The target is the antitoxin Xre/MbcA/ParS-like toxin-binding domain-containing protein of Chitinophaga cymbidii.

Target sequence: MEILNHVDKRISKDQLVELKDVICLSYQEIAELLDLTDRTLYLKKSGEVFSVSVSDHLYSLAYLYSSVYRAFMNKARADKWMRRPSKAFRNKTPLALCNTNIGMLAVEEELKRLKMGIY

Starting nanobody, numbered sequentially rather than by an antibody scheme: QVQLVESGGGLVQAGGSLRLSCAASGFTISEFETWWYRQAPGKEREWVAAIYGSGDSTWYADSVKGRFTISRDNAKNTVYLQMNSLKPEDTAVYYCNVFNVSREGTLEIYWGQGTQVTVSA

A model of the two together, with the target as the first chain:
């Protein structure tokens, strides 16, 4: 099981759709984060996989959201936090930073400060 | 072969109660986080409740706190949503879901097919 998961690093269209529904993003929103068009995502067929780079981005996004959900222990508040402009991010939302790996790391670091009571 | 199947939906009058079931097969549900969502016609899917870990950690959306209770029966590999004091605004298709991500590149997301709950005035 572990070996198969590591060998198959690519995310399928079906996994993207399931992830999108869990983290409550539209096709347009997730396409924007991946620097793709929503048409490109829509036209990809069931069973087809994304590139390694897009797949790695999706894994990172999923992992970040899982961390956010566990930190808030309330999905609705976690989702709101991801969409709330913050002075820590120069009035950008945490979600807006998730178009890059560096941005996602910054969101994770801010999340750690909130968990520790450091603002 | 992994499967989640919801049941227990139906038509009920306002103020009534229903218990939804989410039966898992192909994995041990107590080892995963289980989430309930609902989607009303013309609206986005919204989170309702979650249970994780040993079952001691439960979370609720503000709109259902005090009325809904999530629980788990490990022997039956089933998660429940007890819905009391139902209101017409609770009318929706209810879905159960498991979401599991690891740093080792695991991304496991399973949805049930949903069960309809209709609350009449």
């Amino acid at each position: 099981m572990e070996i198969l998961n590591h060998v198959d690093k690519r995310i399928s269209k079906d996994q993207l759709v399931e992830l999108k529904d869990v983290i409550c993003l539209s096709y347009q929103e997730i396409a924007e984060l991946l620097d793709l068009t929503d048409r490109t995502l829509y036209l990809k067929k069931s069973g087809e996989v994304f590139s390694v780079s897009v797949s790695d981005h999706l894994y990172s996004l999923a992992y970040l959201y899982s961390s956010v959900y566990r930190a808030f222990m309330n999905k609705a508040r976690a989702d709101k936090w991801m969409r709330r402009p913050s002075k820590a991010f120069r009035n950008k939302t945490p979600l807006a930073l998730c178009n890059t790996n560096i941005g996602m790391l910054a969101v994770e670091e801010e999340l750690k400060r909130l968990k520790m009571g450091i603002y | 072969q992994v499967q989640l199947v919801e049941s227990g939906g139906g038509l009920v009058q306002a103020g009534g109660s229903l218990r939804l079931s989410c039966a898992a097969s192909g994995f041990t549900i107590s080892e995963f986080e289980t989430w309930w969502y609902r989607q009303a016609p013309g609206k986005e899917r919204e989170w309702v409740a979650a249970i994780y870990g040993s079952g001691d950690s439960t979370w609720y959306a503000d709109s259902v706190k005090g009325r809904f209770t999530i629980s788990r029966d490990n022997a039956k590999n089933t998660v429940y949503l007890q819905m009391n004091s139902l209101k017409p605004e609770d009318t929706a298709v209810y879905y159960c879901n498991v979401f599991n991500v690891s740093r080792e590149g695991t991304l496991e997301i399973y949805w049930g097919q949903g069960t309809q709950v209709t609350v009449s005035a």

All structures and effects on binding described here come from computation, not experiment.

## Step 1: V101I

V101I enlarges a CDR3 valine that rests against target A62 and Y63. With it, the binder is predicted to grip the target about the same. Isoleucine also reaches target S66, but binder Y52 and F99 lose contacts, possibly offsetting the gain. The starting design remains the parent sequence.

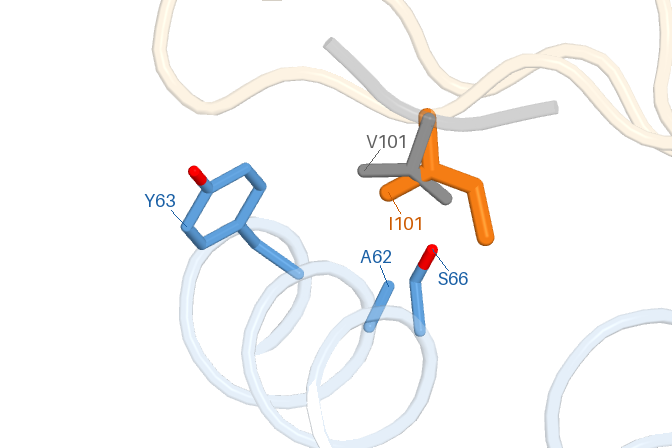
V101I beside target A62, Y63 and S66, with the old side chain gray, the new one orange and target residues blue. Only one of the repeated predictions is pictured each time, with dashes for its possible hydrogen bonds; some don't hold up in repeat predictions, and the text doesn't count them.

## Step 2: V101T/I109Y

Here V101T/I109Y is examined, altering that valine and a CDR3 isoleucine lying against target E18 and L19. Predicted binding is greatly diminished, and no reliable pose emerges. Added polarity at 101 or bulk at 109 could be responsible.

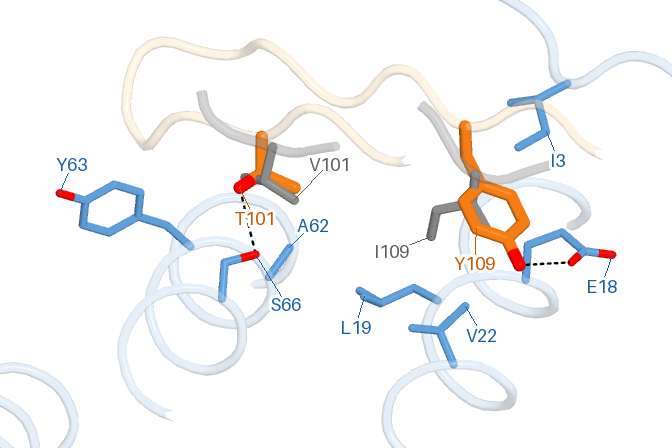
V101T/I109Y with target E18, L19, A62 and Y63.

## Step 3: E33V/S102R

E33V/S102R replaces a CDR1 glutamate salt-bridged to target R70 and a CDR3 serine grazing target Y63. Set against the parent sequence, the variant is a much weaker predicted binder and cannot be placed confidently. Valine cannot keep the salt bridge, a plausible cause, although S102R may contribute.

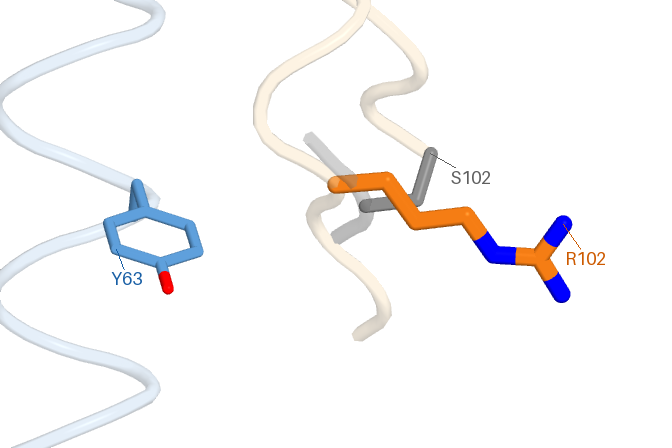
S102R near target Y63.

## Step 4: I109G

I109G removes the side chain that meets target E18 and L19. Computed affinity declines sharply, leaving no dependable pose. This single mutation suggests that position 109 needs a side chain for packing or to restrain the backbone.

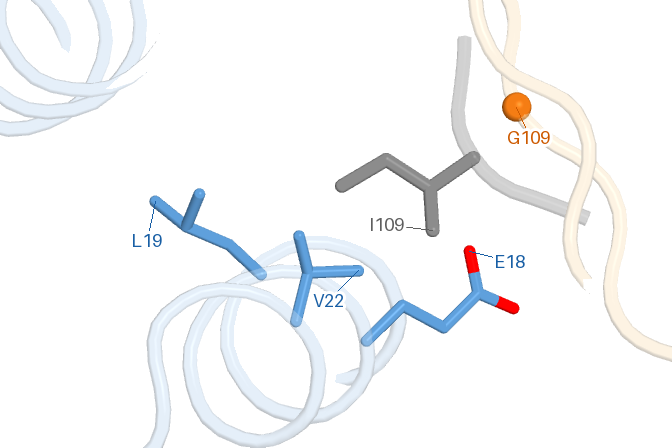
I109G overlaid on the earlier pose, with target E18, L19 and V22.

## Step 5: Y52A/V101I

Y52A/V101I truncates a CDR2 tyrosine touching target M73 and again enlarges the valine at target A62 and Y63. This binder is expected to grip far less well, and its placement is uncertain. Since V101I alone is neutral, Y52A is implicated, perhaps because alanine leaves too much space unfilled.

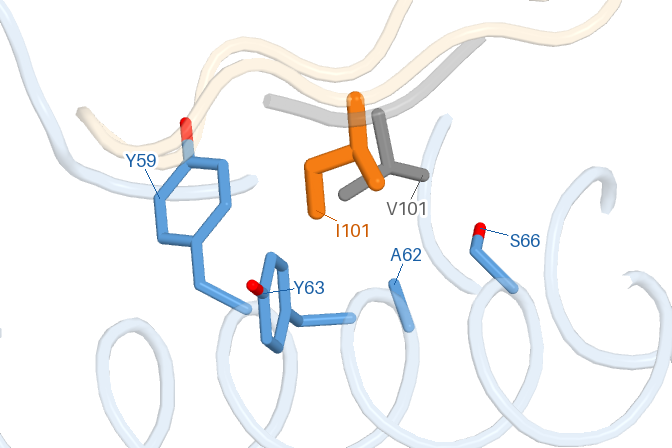
V101I among target Y59, A62, Y63 and S66.

## Step 6: E104Q/L107K/I109T

E104Q/L107K/I109T changes three CDR3 residues: E104 skims target H6, L107 leans on target Y59, and I109 meets target E18 and L19. Modelled binding is severely diminished, without a trustworthy pose. Making two hydrophobic contact residues polar is a likely cost, though no mutation is isolated.

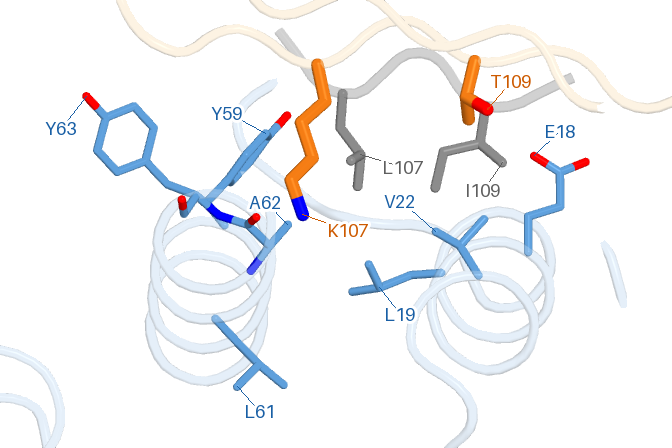
L107K/I109T overlaid on the earlier pose, with target E18, L19 and Y59.

## Step 7: E104S

E104S shortens and neutralizes the glutamate at the fringe of target H6. The variant is predicted to bind about as well as the parent sequence, which is retained. Serine only brushes target E2 and H6, while binder Y52 and F99 shed some packing. The charge at 104 appears dispensable.

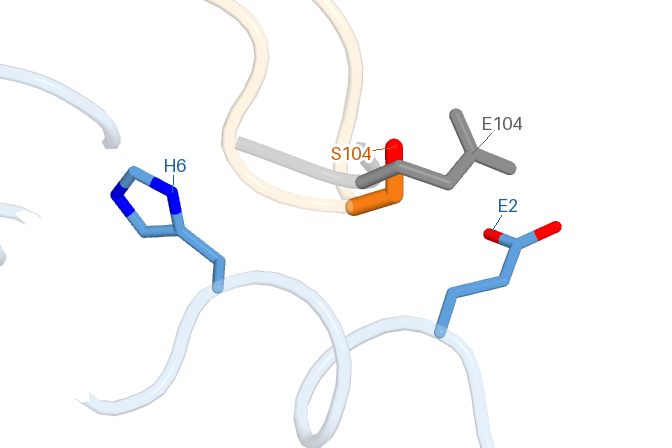
E104S near target E2 and H6.

## Step 8: Y52G/F99Y/S102L

Y52G/F99Y/S102L alters the residues beside target M73 and Y63, along with CDR3 F99, which nestles among target L19, V22, S66 and Y69. Predicted affinity falls steeply, and the pose is unresolved. Removing the side chain at 52 or putting a hydroxyl into the largely hydrophobic site at 99 could each account for this.

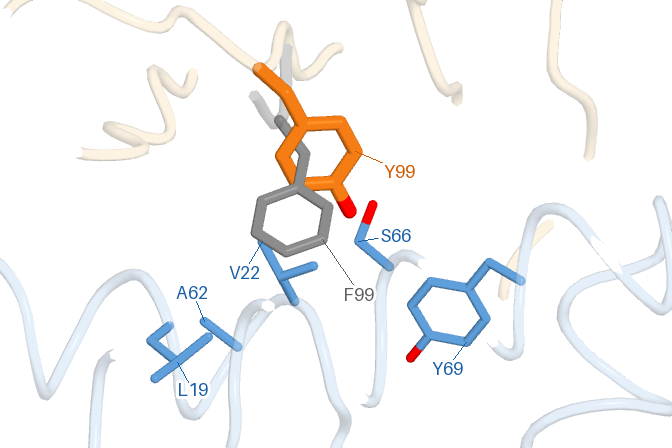
F99Y overlaid on the earlier pose, with target L19, V22, S66 and Y69.

## Step 9: G105Q/I109L

G105Q/I109L replaces a CDR3 glycine whose backbone hydrogen-bonds to target Y59, and the isoleucine at target E18 and L19. The modelled grip is much worse. Q105 touches target H6 instead, L109 extends to target V22, and the salt bridge from binder E33 to target R70 disappears. The binder may be seated differently, but neither mutation can be singled out.

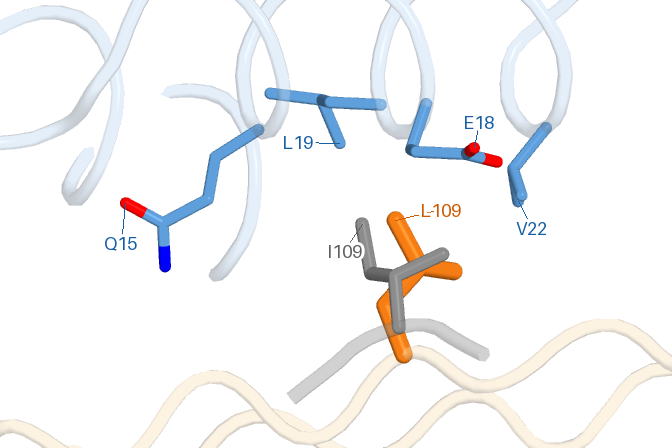
I109L with target Q15, E18, L19 and V22.

## Step 10: S102D

Here S102D is examined, placing a charge on a residue that scarcely reaches target Y63. Predicted binding is essentially unaffected, so the parent sequence stays. D102 forms a backbone hydrogen bond with target Y59, but its carboxylate finds no evident partner, which may explain the lack of benefit.

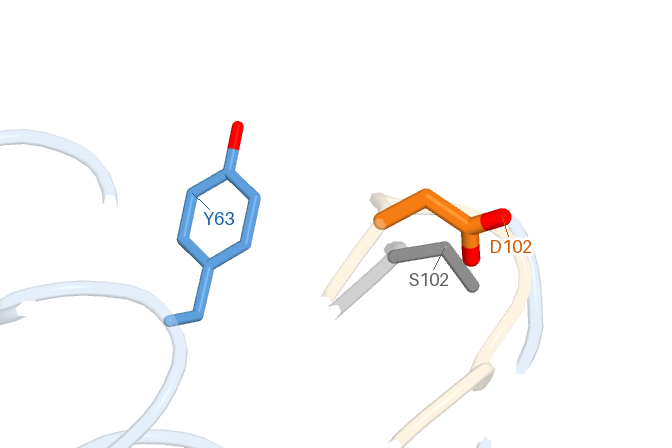
S102D near target Y63.

## Step 11: T106K/I109T

T106K/I109T changes a CDR3 threonine marginally touching target Y59, and the isoleucine at target E18 and L19. The variant is a far weaker binder in the prediction and has no credible pose. I109T is shared with step 6, suggesting that polarity is unwelcome at 109, although it is never tested alone.

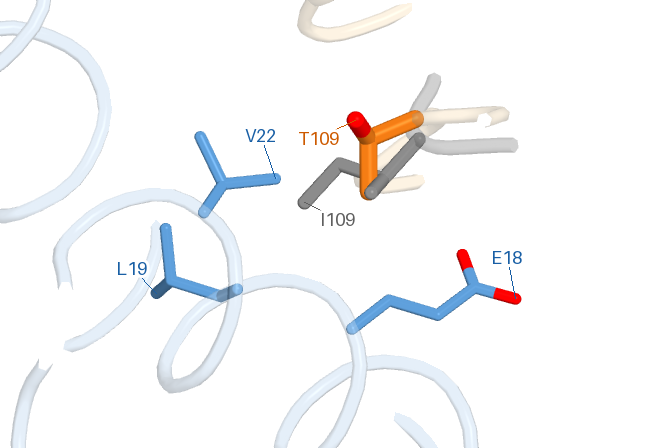
I109T beside target E18, L19 and V22.

## Step 12: F99M/R103M/E104R

F99M/R103M/E104R alters the phenylalanine among target L19, V22, S66 and Y69, the glutamate near target H6, and CDR3 R103, which stacks against and hydrogen-bonds to target Y63 while pairing with binder E108. Computed affinity holds steady, and the mutations are not kept. M99 and R104 make only glancing contacts. M103 packs against target S60 and Y63, and binder L107 gains a backbone hydrogen bond to target Q15, perhaps compensating for the lost ring.

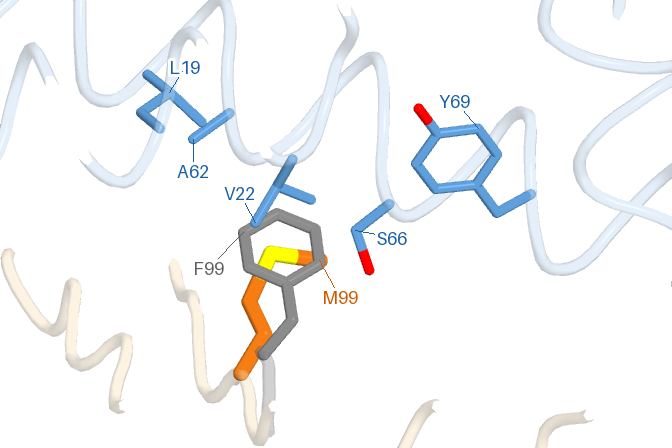
F99M among target L19, V22, S66 and Y69.

## Step 13: R103T/E104D/G105P

R103T/E104D/G105P rewrites the CDR3 stretch touching target Y63, H6 and Y59, respectively. The predicted grip is about the same, leaving the parent sequence in place. T103 still meets target Y63, and P105 rests on target K9 and Y59. New hydrogen bonds from binder L107 and W111 to target Q15 and E18 may balance those lost at 103 and 105.

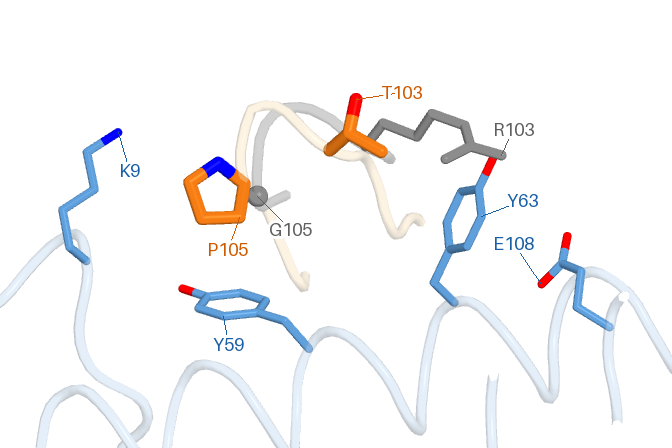
R103T/G105P with target K9, Y59 and Y63.

## Step 14: N97I/R103Y

N97I/R103Y replaces an asparagine at the base of CDR3, just within reach of target V22, and the arginine on target Y63. Binding is predicted to be greatly diminished, with no convincing pose. Since 103 tolerates methionine and threonine, the rigid ring or the change at 97 is more suspect than the loss of arginine.

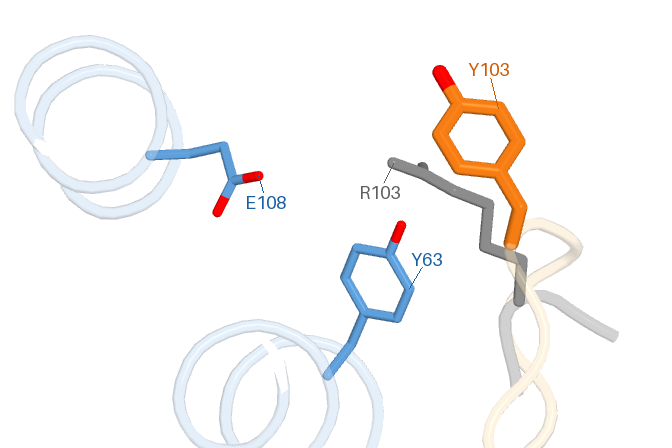
R103Y near target Y63.

## Step 15: Y52M/I109V

Y52M/I109V exchanges the tyrosine on target M73 and trims the isoleucine on target E18 and L19. The variant is a stronger predicted binder and becomes the parent sequence. M52 has no persistent target contact, and V109 keeps only target E18. Binder W59 gains packing with target R70, and binder L107 gains target A62 and a backbone hydrogen bond to target Q15, while binder F99 loses target V22 and Y69. Modestly smaller hydrophobic residues may let their neighbors settle better, though the two effects cannot be separated.

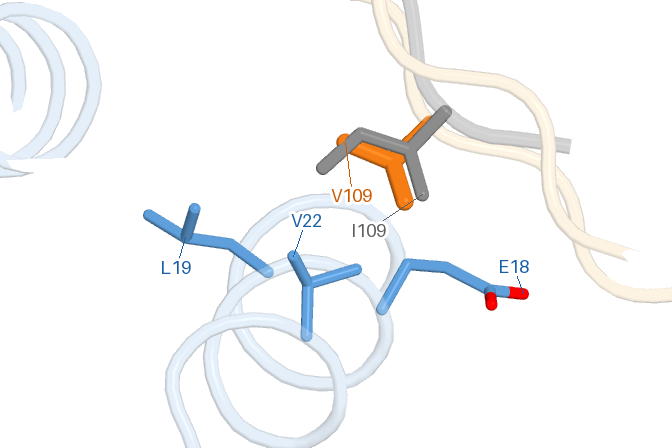
I109V beside target E18, L19 and V22.

## Step 16: R103K/G105R/E108F

R103K/G105R/E108F changes the arginine on target Y63, the glycine that now only grazes target Y59, and a CDR3 glutamate with no lasting target contact. Predicted affinity improves, and all three mutations are carried forward. R105 forms a salt bridge with target D56 and lies along target Y59. K103 keeps the packing against target Y63 but not the hydrogen bond, F108 stays clear of the target, and binder F99 regains target V22 and Y69. The new charge pair is an attractive explanation, but it is not isolated.

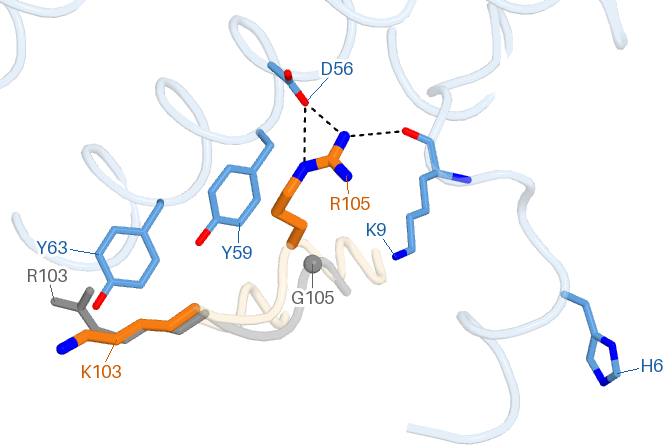
R103K/G105R with target D56, Y59 and Y63.

## Step 17: E33D

E33D shortens the acidic side chain paired with target R70. With it, the binder is predicted to grip better, and the mutation is kept. The salt bridge persists, so the contacts do not explain the gain. A shorter, less flexible side chain may hold the pair at lower cost.

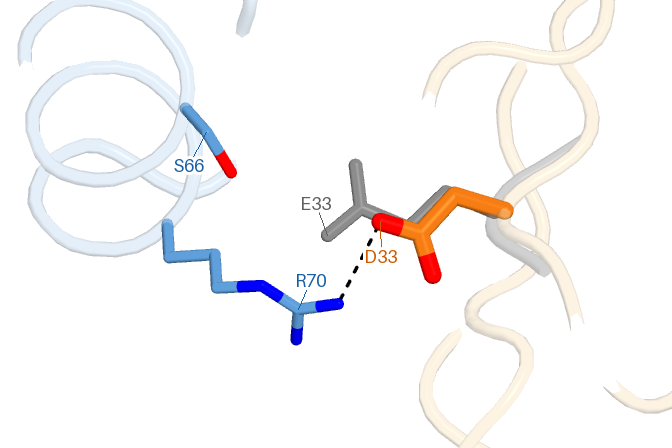
E33D near target S66 and R70.

## Final design and target preferences

The best design carries E33D/Y52M/R103K/G105R/E108F/I109V. It has a confidently modelled interface and is predicted to bind far better than the starting nanobody.

Final sequence: QVQLVESGGGLVQAGGSLRLSCAASGFTISEFDTWWYRQAPGKEREWVAAIMGSGDSTWYADSVKGRFTISRDNAKNTVYLQMNSLKPEDTAVYYCNVFNVSKERTLFVYWGQGTQVTVSA

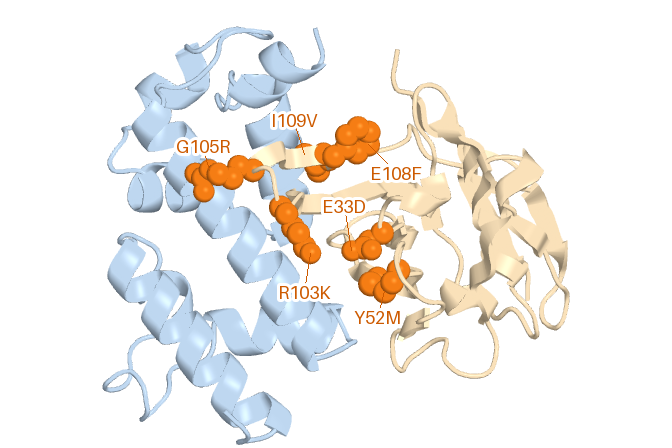
The final complex, with the target pale blue, the binder pale orange and side chains that differ from the start as orange spheres.

The predictions favor a hydrophobic core flanked by complementary charges. Binder F99, V101, L107, V109 and W111 cover a largely helical surface that includes target E18, L19, V22, Y59, A62 and Y63. Binder W35, Y37, W47 and W59, never varied, pack against target Y69, R70 and M73 to K75. Charge pairs join binder D33 to target R70, binder R105 to target D56, and binder D62 to target R77.

The favored choices are a short acid at 33, a compact branched hydrophobe at 109 and, less certainly, methionine at 52 and arginine at 105. Positions 102 to 104 accept several substitutions. The predictions argue against glycine at 109 and very small residues at 52. On evidence from combined mutations only, they also discourage polar or bulky residues at 109, lysine at 107, tyrosine at 99 and loss of the charge at 33.